Side-chain replacements in a minibinder for 3-oxoadipate CoA-transferase subunit A

A tryptophan, set in a helix close to a phenylalanine and a tyrosine, is the most distinctive residue of the site considered here on subunit A of bacterial 3-oxoadipate CoA-transferase. The site also includes several loops and the edge of a β-sheet.

The target sequence is: MPCALFRGYRGTDLPRVNPRIRFIACPFTGEELACIPALRPDVAIIHAQKADRAGNVLLDGIIGVQKEAVLAARRAIATVEEIVDELSPGHANAVILPGWTLSAVAAVPGGAHPSYAHGYYSRDNSFYMEWDEISRDRDRFLAWMGENVLARAPEDFAARVRLP

The starting 71-residue minibinder is: LSEEYYRGPFKYQLNQSLHVLKELLKKEGYGDDEVEELIKNATIQPVVTEYYDEDGEDPDINVVFLVNLPS

Predicted starting complex, target first:
């Protein structure tokens, strides 16, 4: 089965978490490349900084494999920190994904939490420490899910869905 | 959904994104019950990229979720 190759992976535990990812050495440069099966995912889900009202999405900071995943999948959903009238790159390495590459864009402020969102908030180390204790106990896990995840609805979901 | 993926630190984004996916699928013509069954049986694969500076402290983390719906 053919595969898609990605650069930029380093020091990850992805094979332990996702056994479908394989790594190969580039036969020409020796560079380690991640290899994902060529079957298209049905959906790619990314989180980015901004979108405009046409559904264009600005990615800033560490891009990872987000662009490649959006382009490979049958559908792509981006959650963003905010929707603005006009995108402007805030950083030399910023990338703009044209709205036609995405099936839906939604404003989900804080959506990268507990991880960071470049330009908005830092990683929440306190949450990572508390989470380890919560996730070890099924009853505490279910209570936390009920309070913090299942009771919350996406903000601006209906107003921000761009569909073909 | 696998509970394994819900127990990671990125589950808030994932849960919100699954709400978006449900609405996307409804717009594509799937019925409400069909959408719930598709999501219930979906497989989700996180692709995590950790970026370490040469200093190596507190990596910046980027996560993409790849979803496969049942046939």
């Amino acid at each position: 089965m053919p595969c898609a190759l990605f650069r930029g992976y380093r020091g990850t535990d992805l094979p332990r978490v996702n056994p479908r990812i394989r790594f190969i050495a580039c036969p020409f440069t020796g560079e380690e490349l991640a290899c994902i099966p060529a079957l298209r995912p049905d959906v790619a889900i990314i989180h980015a900084q901004k979108a405009d009202r046409a559904g264009n999405v600005l990615l800033d900071g560490i891009i990872g494999v987000q662009k490649e995943a959006v382009l490979a999948a049958r559908r792509a959903i981006a959650t963003v920190e905010e929707i603005v009238d006009e995108l402007s790159p805030g950083h030399a390495n910023a990338v703009i994904l044209p709205g036609w590459t995405l099936s839906a864009v939604a404003a989900v402020p804080g959506g990268a939490h507990p991880s960071y969102a470049h330009g908005y908030y830092s990683r929440d180390n306190s949450f990572y420490m508390e989470w380890d204790e919560i996730s070890r106990d099924r009853d505490r896990f279910l209570a936390w899910m009920g309070e913090n995840v299942l009771a919350r609805a996406p903000e601006d979901f209906a107003a921000r869905v761009r569909l073909p | 959904l696998s509970e394994e993926y819900y127990r990671g630190p990125f589950k808030y984004q994932l849960n919100q994104s699954l709400h978006v996916l449900k609405e996307l699928l409804k717009k594509e013509g799937y019925g409400d019950d069909e959408v719930e069954e598709l999501i219930k049986n979906a497989t989700i694969q996180p692709v995590v990229t950790e970026y370490y500076d040469e200093d190596g402290e507190d990596p910046d983390i980027n996560v993409v979720f790849l979803v496969n719906l049942p046939s």

All structures and binding outcomes here are computed, and none is measured. The binder's second helix lies across the target's Ile45, Ile77, Val108 and Phe157, while its second strand pairs with the target's backbone at Asp42, Val43 and Ile45. Each candidate is made from and compared with the reference, the best design so far, which is initially the starting design.

The first candidate has tyrosine in place of Lys11, in the binder's second helix: by prediction, probably a neutral change. Lysine rests on the target's Trp144 and Val149, and the ring also reaches Phe127, Trp131, Met145 and Phe157. The binder shifts, however, and trades hydrogen bonds elsewhere, which may offset the wider contact. Lysine stays.

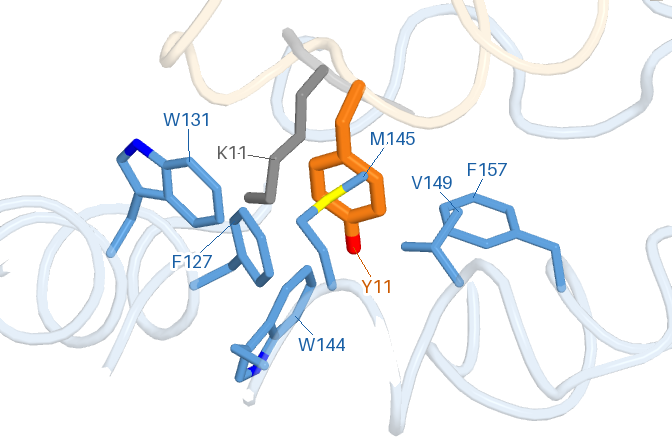
Tyrosine (orange) in place of the binder's Lys11 (gray), with target residues including Trp131, Trp144 and Val149 in blue. Here and below, any dashes link polar atoms that lie close in one sampled model; some don't hold up in repeat predictions, and the text doesn't count them.

Asparagine in place of Gln13, in the same helix, is predicted to have a neutral influence on binding. The shorter amide keeps glutamine's hydrogen bond to the backbone of the target's Ile46, and the residue adds bonds to Thr79 and Gly111. Losses at the binder's Lys11 and Asn15 may balance these gains, and the reference is unchanged.

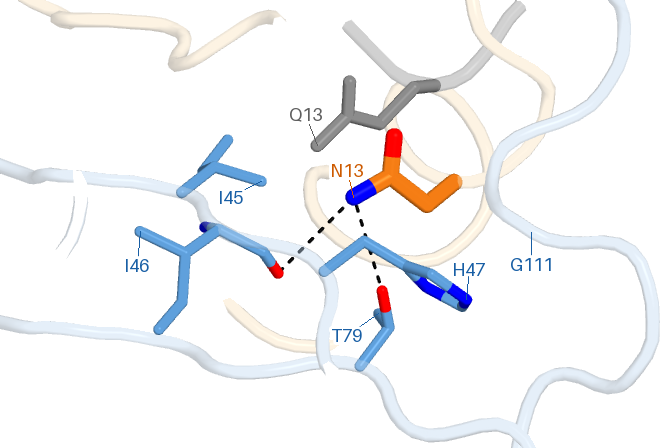
Asparagine in place of the binder's Gln13, with the target's Ile46, Thr79 and Gly111.

When isoleucine is introduced into the reference in place of Tyr12, predicted binding holds steady. This second-helix position exchanges contact with the target's Val108 for contact with Arg152, apparently an even trade. Tyrosine is retained.

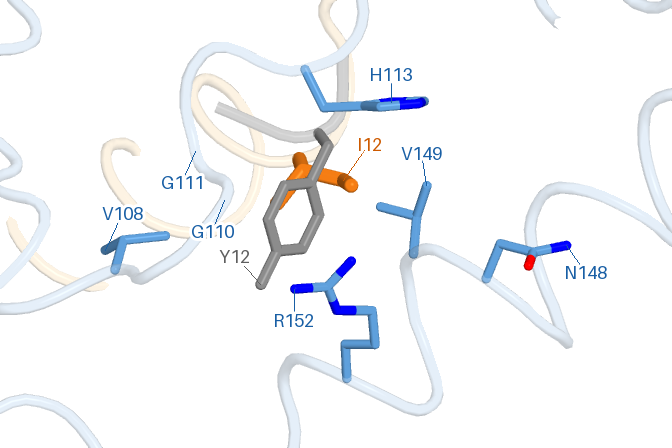
Isoleucine in place of the binder's Tyr12, with the target's Val108, Val149 and Arg152.

The next candidate has tyrosine in place of Arg7 and glutamine in place of Leu69: probably a worse binder, as modelled. In the first helix, arginine grazes the target's Trp131, whereas tyrosine finds no lasting partner. Near the binder's C-terminus, glutamine keeps the backbone hydrogen bond to the target's Asp42 but loses leucine's packing there. The binder also shifts, and its Gln13 and Asn15 lose hydrogen bonds. Either replacement could be responsible, and neither is kept.

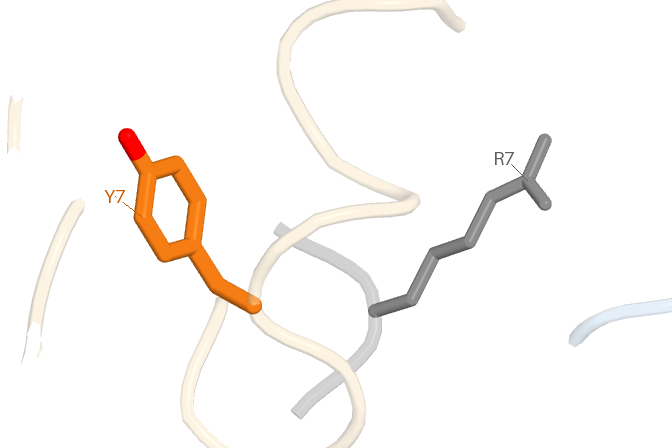
Tyrosine in place of the binder's Arg7, with the old binder laid onto the new pose and no target residue near enough to draw.

Alanine in place of Val20 and lysine in place of Glu28, both in the second helix, together have a neutral influence on predicted binding. Alanine still meets the target's Ile77 and Phe157. Lysine turns a salt bridge with the target's Arg75 into a meeting of like charges, so the absence of a net penalty suggests that the bridge matters little or that an accompanying shift in pose compensates. The pair is set aside.

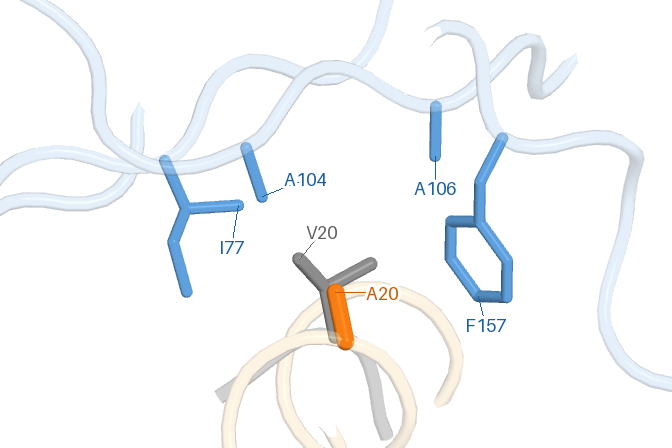
Alanine in place of the binder's Val20, with the target's Ile77, Ala104, Ala106 and Phe157.

When the reference receives arginine in place of Glu3 and asparagine in place of Tyr51, computed binding stays level. In the first helix, where glutamate has no stable partner, arginine bonds to the backbone of the target's Ser135 and lies against Phe141. In the first strand, asparagine preserves contact with the target's Ile62, although the binder's Asn62 loses its hydrogen bond to that residue. The effects may cancel, and neither replacement is adopted.

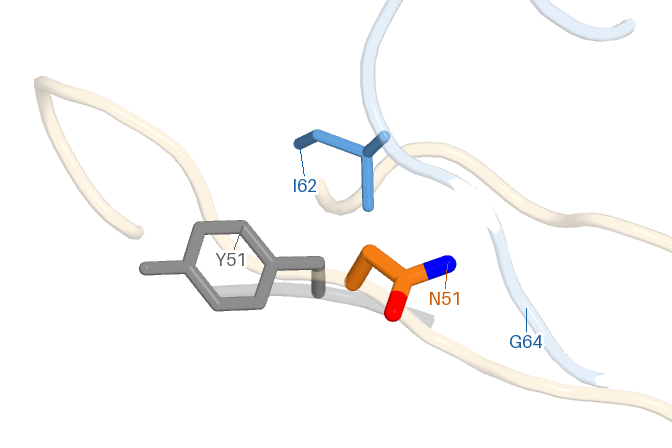
Asparagine in place of the binder's Tyr51, with the target's Ile62 and Gly64.

Alanine in place of Gly8, in the first helix, is probably neutral according to the prediction. Both residues only brush the target's Trp131, so the added methyl group seems to be accommodated without contributing. Glycine remains.

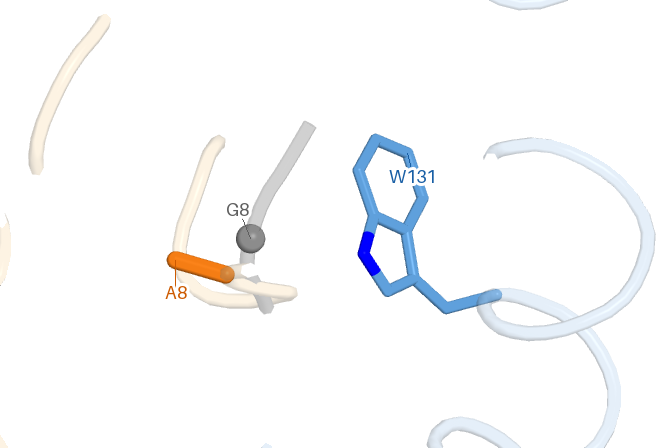
Alanine in place of the binder's Gly8, beside the target's Trp131.

Tyrosine in place of Glu3, with leucine in place of Val47, is expected to have little influence on binding. Tyrosine gives the first helix a contact with the target's Met145. In the first strand, leucine gives up valine's packing against the target's Ile21 and only skims Val65. The gain plausibly offsets the loss, and the reference stands.

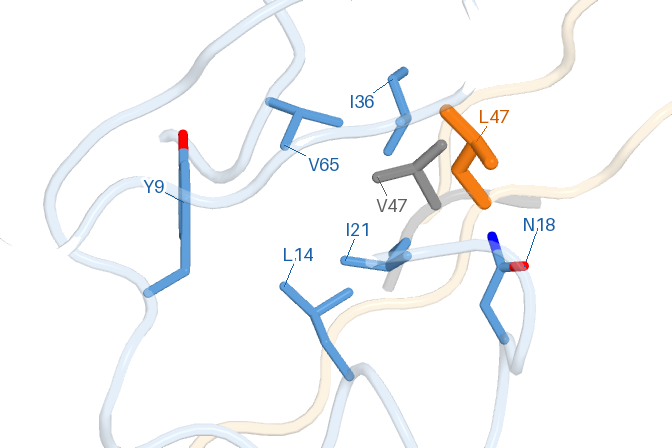
Leucine in place of the binder's Val47, with the target's Asn18, Ile21 and Val65.

When phenylalanine is introduced in place of both Glu23 and Leu66, modelled binding holds steady. In the second helix, the ring meets the target's Phe157, as glutamate does. In the second strand, it keeps leucine's contacts with the target's Pro41 and Ala44 and extends to Ala69. The extra bulk appears tolerated but unrewarded, and it is not carried forward.

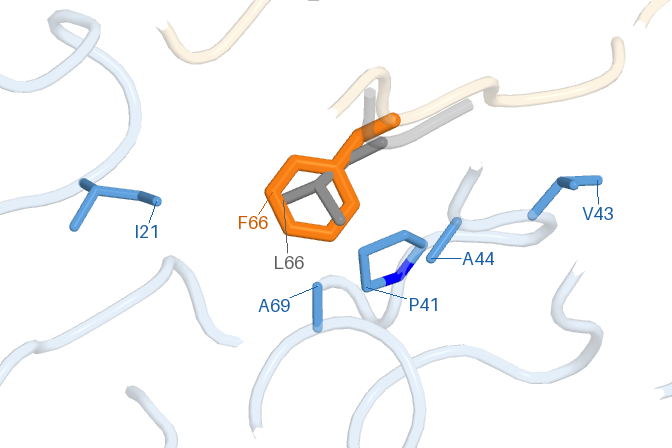
Phenylalanine in place of the binder's Leu66, with the target's Pro41, Ala44 and Ala69.

Another candidate has phenylalanine in place of Tyr12: probably no change in predicted binding. The ring stays on the target's Val108 and also touches Gly110 and Arg152. Taken with the isoleucine result, this suggests that neither the hydroxyl nor the ring is essential here. Tyrosine stays.

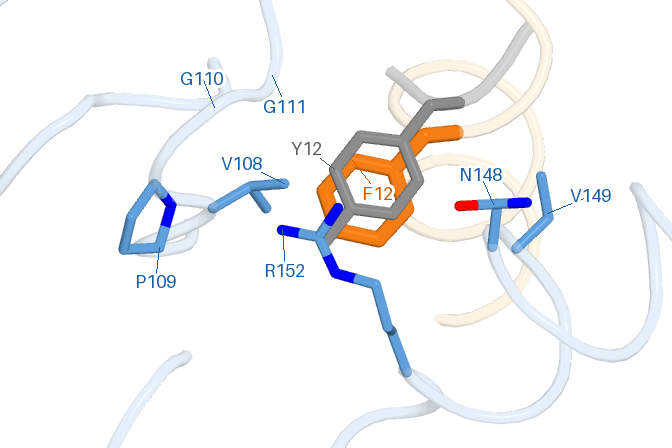
Phenylalanine in place of the binder's Tyr12, with the target's Val108, Gly110 and Arg152.

Leucine in place of Pro9, together with proline in place of Glu57, is predicted to favor binding. In the first helix, the original proline touches only the target's Pro114, whereas leucine also reaches the rings of Phe127, Tyr128 and Trp131. The pose shifts, and the binder's Tyr5 settles against the same tryptophan. Position 57, in a binder loop, has no lasting target contact before or after. Burial of the aromatic patch by a nonpolar side chain is the likelier explanation, but the new proline may stiffen its loop, and the effects cannot be separated. Both replacements enter the reference.

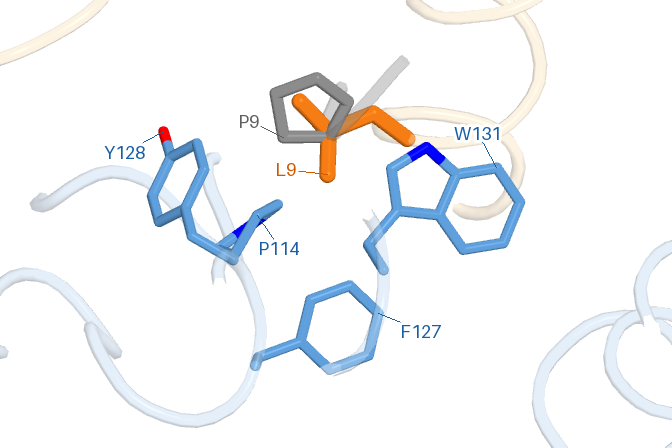
Leucine in place of the binder's Pro9, with the target's Pro114, Phe127, Tyr128 and Trp131.

When asparagine is introduced in place of Gln13 in this new reference, predicted binding is about the same. Glutamine here bonds to the target's Thr79 and the backbone of Ile46. Asparagine keeps the former bond and trades the latter for one to the backbone of Gly111. Either amide seems to serve, and glutamine is retained.

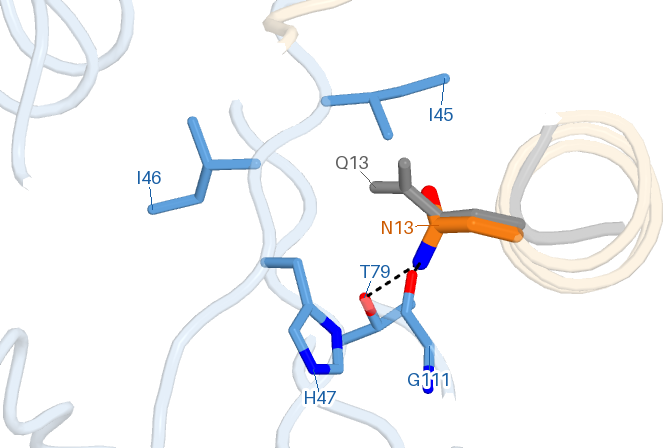
Asparagine in place of the binder's Gln13, with the target's Ile46, His47, Thr79 and Gly111.

Tyrosine in place of Leu25 and isoleucine in place of Val48 probably make a neutral pair, as computed. In the second helix, tyrosine grazes the target's Arg75, as leucine does, and also Val43. In the first strand, isoleucine touches the target's Val17 more lightly than valine does. Both positions appear peripheral, and the reference is unchanged.

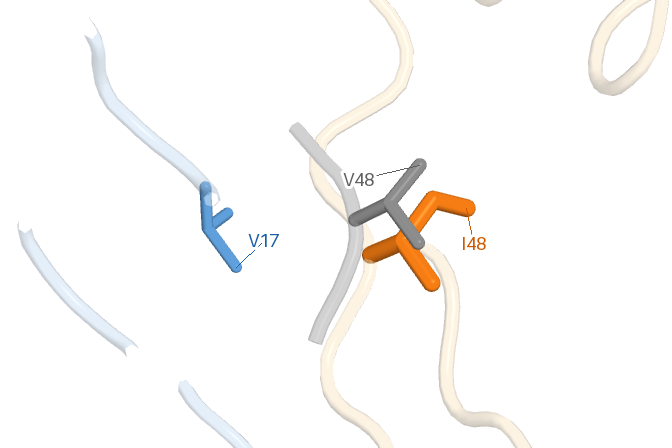
Isoleucine in place of the binder's Val48, beside the target's Val17.

Histidine in place of Phe10, in the loop between the binder's helices, favors binding in the prediction. Phenylalanine lies against the target's His113, Pro114 and Ser115, whereas histidine forms hydrogen bonds with Ser115 and the backbone of Ala112. An imidazole can both donate and accept hydrogen bonds, so it probably satisfies polar groups that a phenyl ring merely covers. Elsewhere, the binder's Leu24 gains contact with the target's Ile77 and Ala104, while the binder's Leu9 leaves the target's Phe127. This candidate becomes the reference.

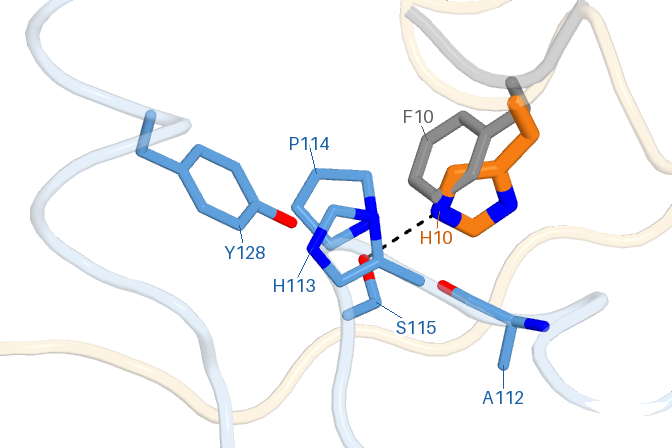
Histidine in place of the binder's Phe10, with the target's Ala112, His113, Pro114 and Ser115.

When the reference takes arginine in place of Leu1, expected binding holds steady. Leucine has no consistent partner, and arginine forms a salt bridge with the target's Asp132. A charge pair at a chain end may be too mobile and solvated to add much. Leucine is kept.

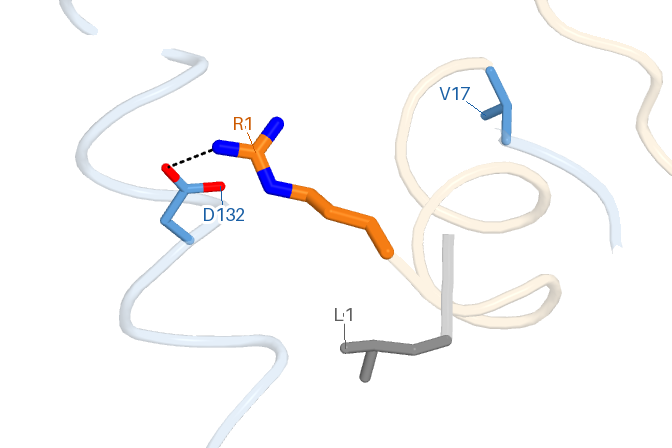
Arginine in place of the binder's Leu1, with the target's Val17 and Asp132.

The next candidate has valine in place of Gly8: by prediction, probably a worse binder. Valine presses against the target's Trp131 and Phe141, where glycine only skims the tryptophan. Yet the binder's Tyr5 loses its hydrogen bonds to the target's Trp131 and Asp132, along with its packing against the aspartate. Since alanine is tolerated here, albeit in an earlier reference, the larger β-branched side chain may be distorting or displacing the first helix. Glycine remains.

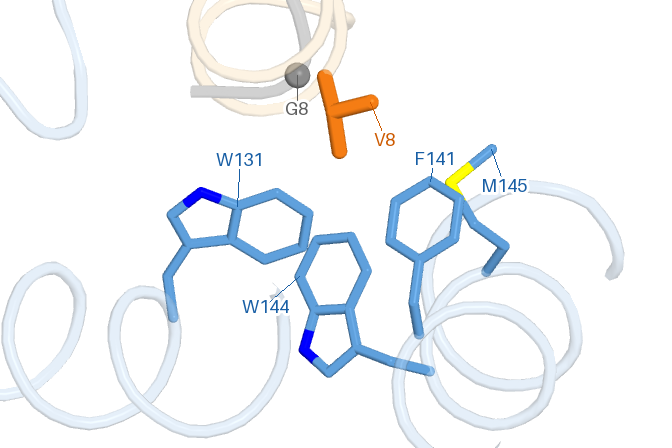
Valine in place of the binder's Gly8, with the target's Trp131, Phe141, Trp144 and Met145.

The best design overall carries leucine in place of Pro9, histidine in place of Phe10 and proline in place of Glu57. It is predicted to be a far better binder than the starting design, and its interface is modelled with confidence.

Its sequence is: LSEEYYRGLHKYQLNQSLHVLKELLKKEGYGDDEVEELIKNATIQPVVTEYYDEDGPDPDINVVFLVNLPS

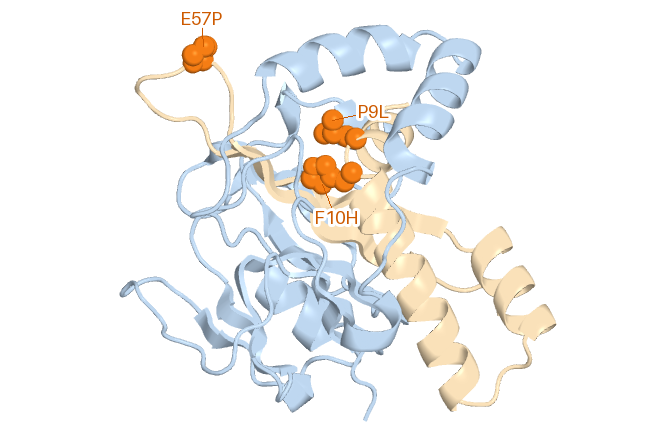
The whole final complex, with the target pale blue, the binder pale orange and the binder's changed side chains, Leu9, His10 and Pro57, as orange spheres.

The predictions favor a nonpolar side chain such as leucine at binder position 9, against the target's Pro114, Tyr128 and Trp131, although its benefit is seen only alongside proline at 57. At position 10 they favor histidine, which can hydrogen-bond to the target's Ala112 and Ser115, and at 13 they accept either amide. The rest of the modelled interface is carried largely by the binder's Tyr5, the nonpolar helix face of Val20, Leu21 and Leu24, and the nonpolar strand from Val64 to Val67, which pairs with the target's sheet.

The predictions give no reward for the larger side chains tried at binder positions 11, 23, 25 and 66, or for arginines near the N-terminus. They disfavor valine at position 8, which is best kept small, and the combination of tyrosine at 7 with glutamine at 69.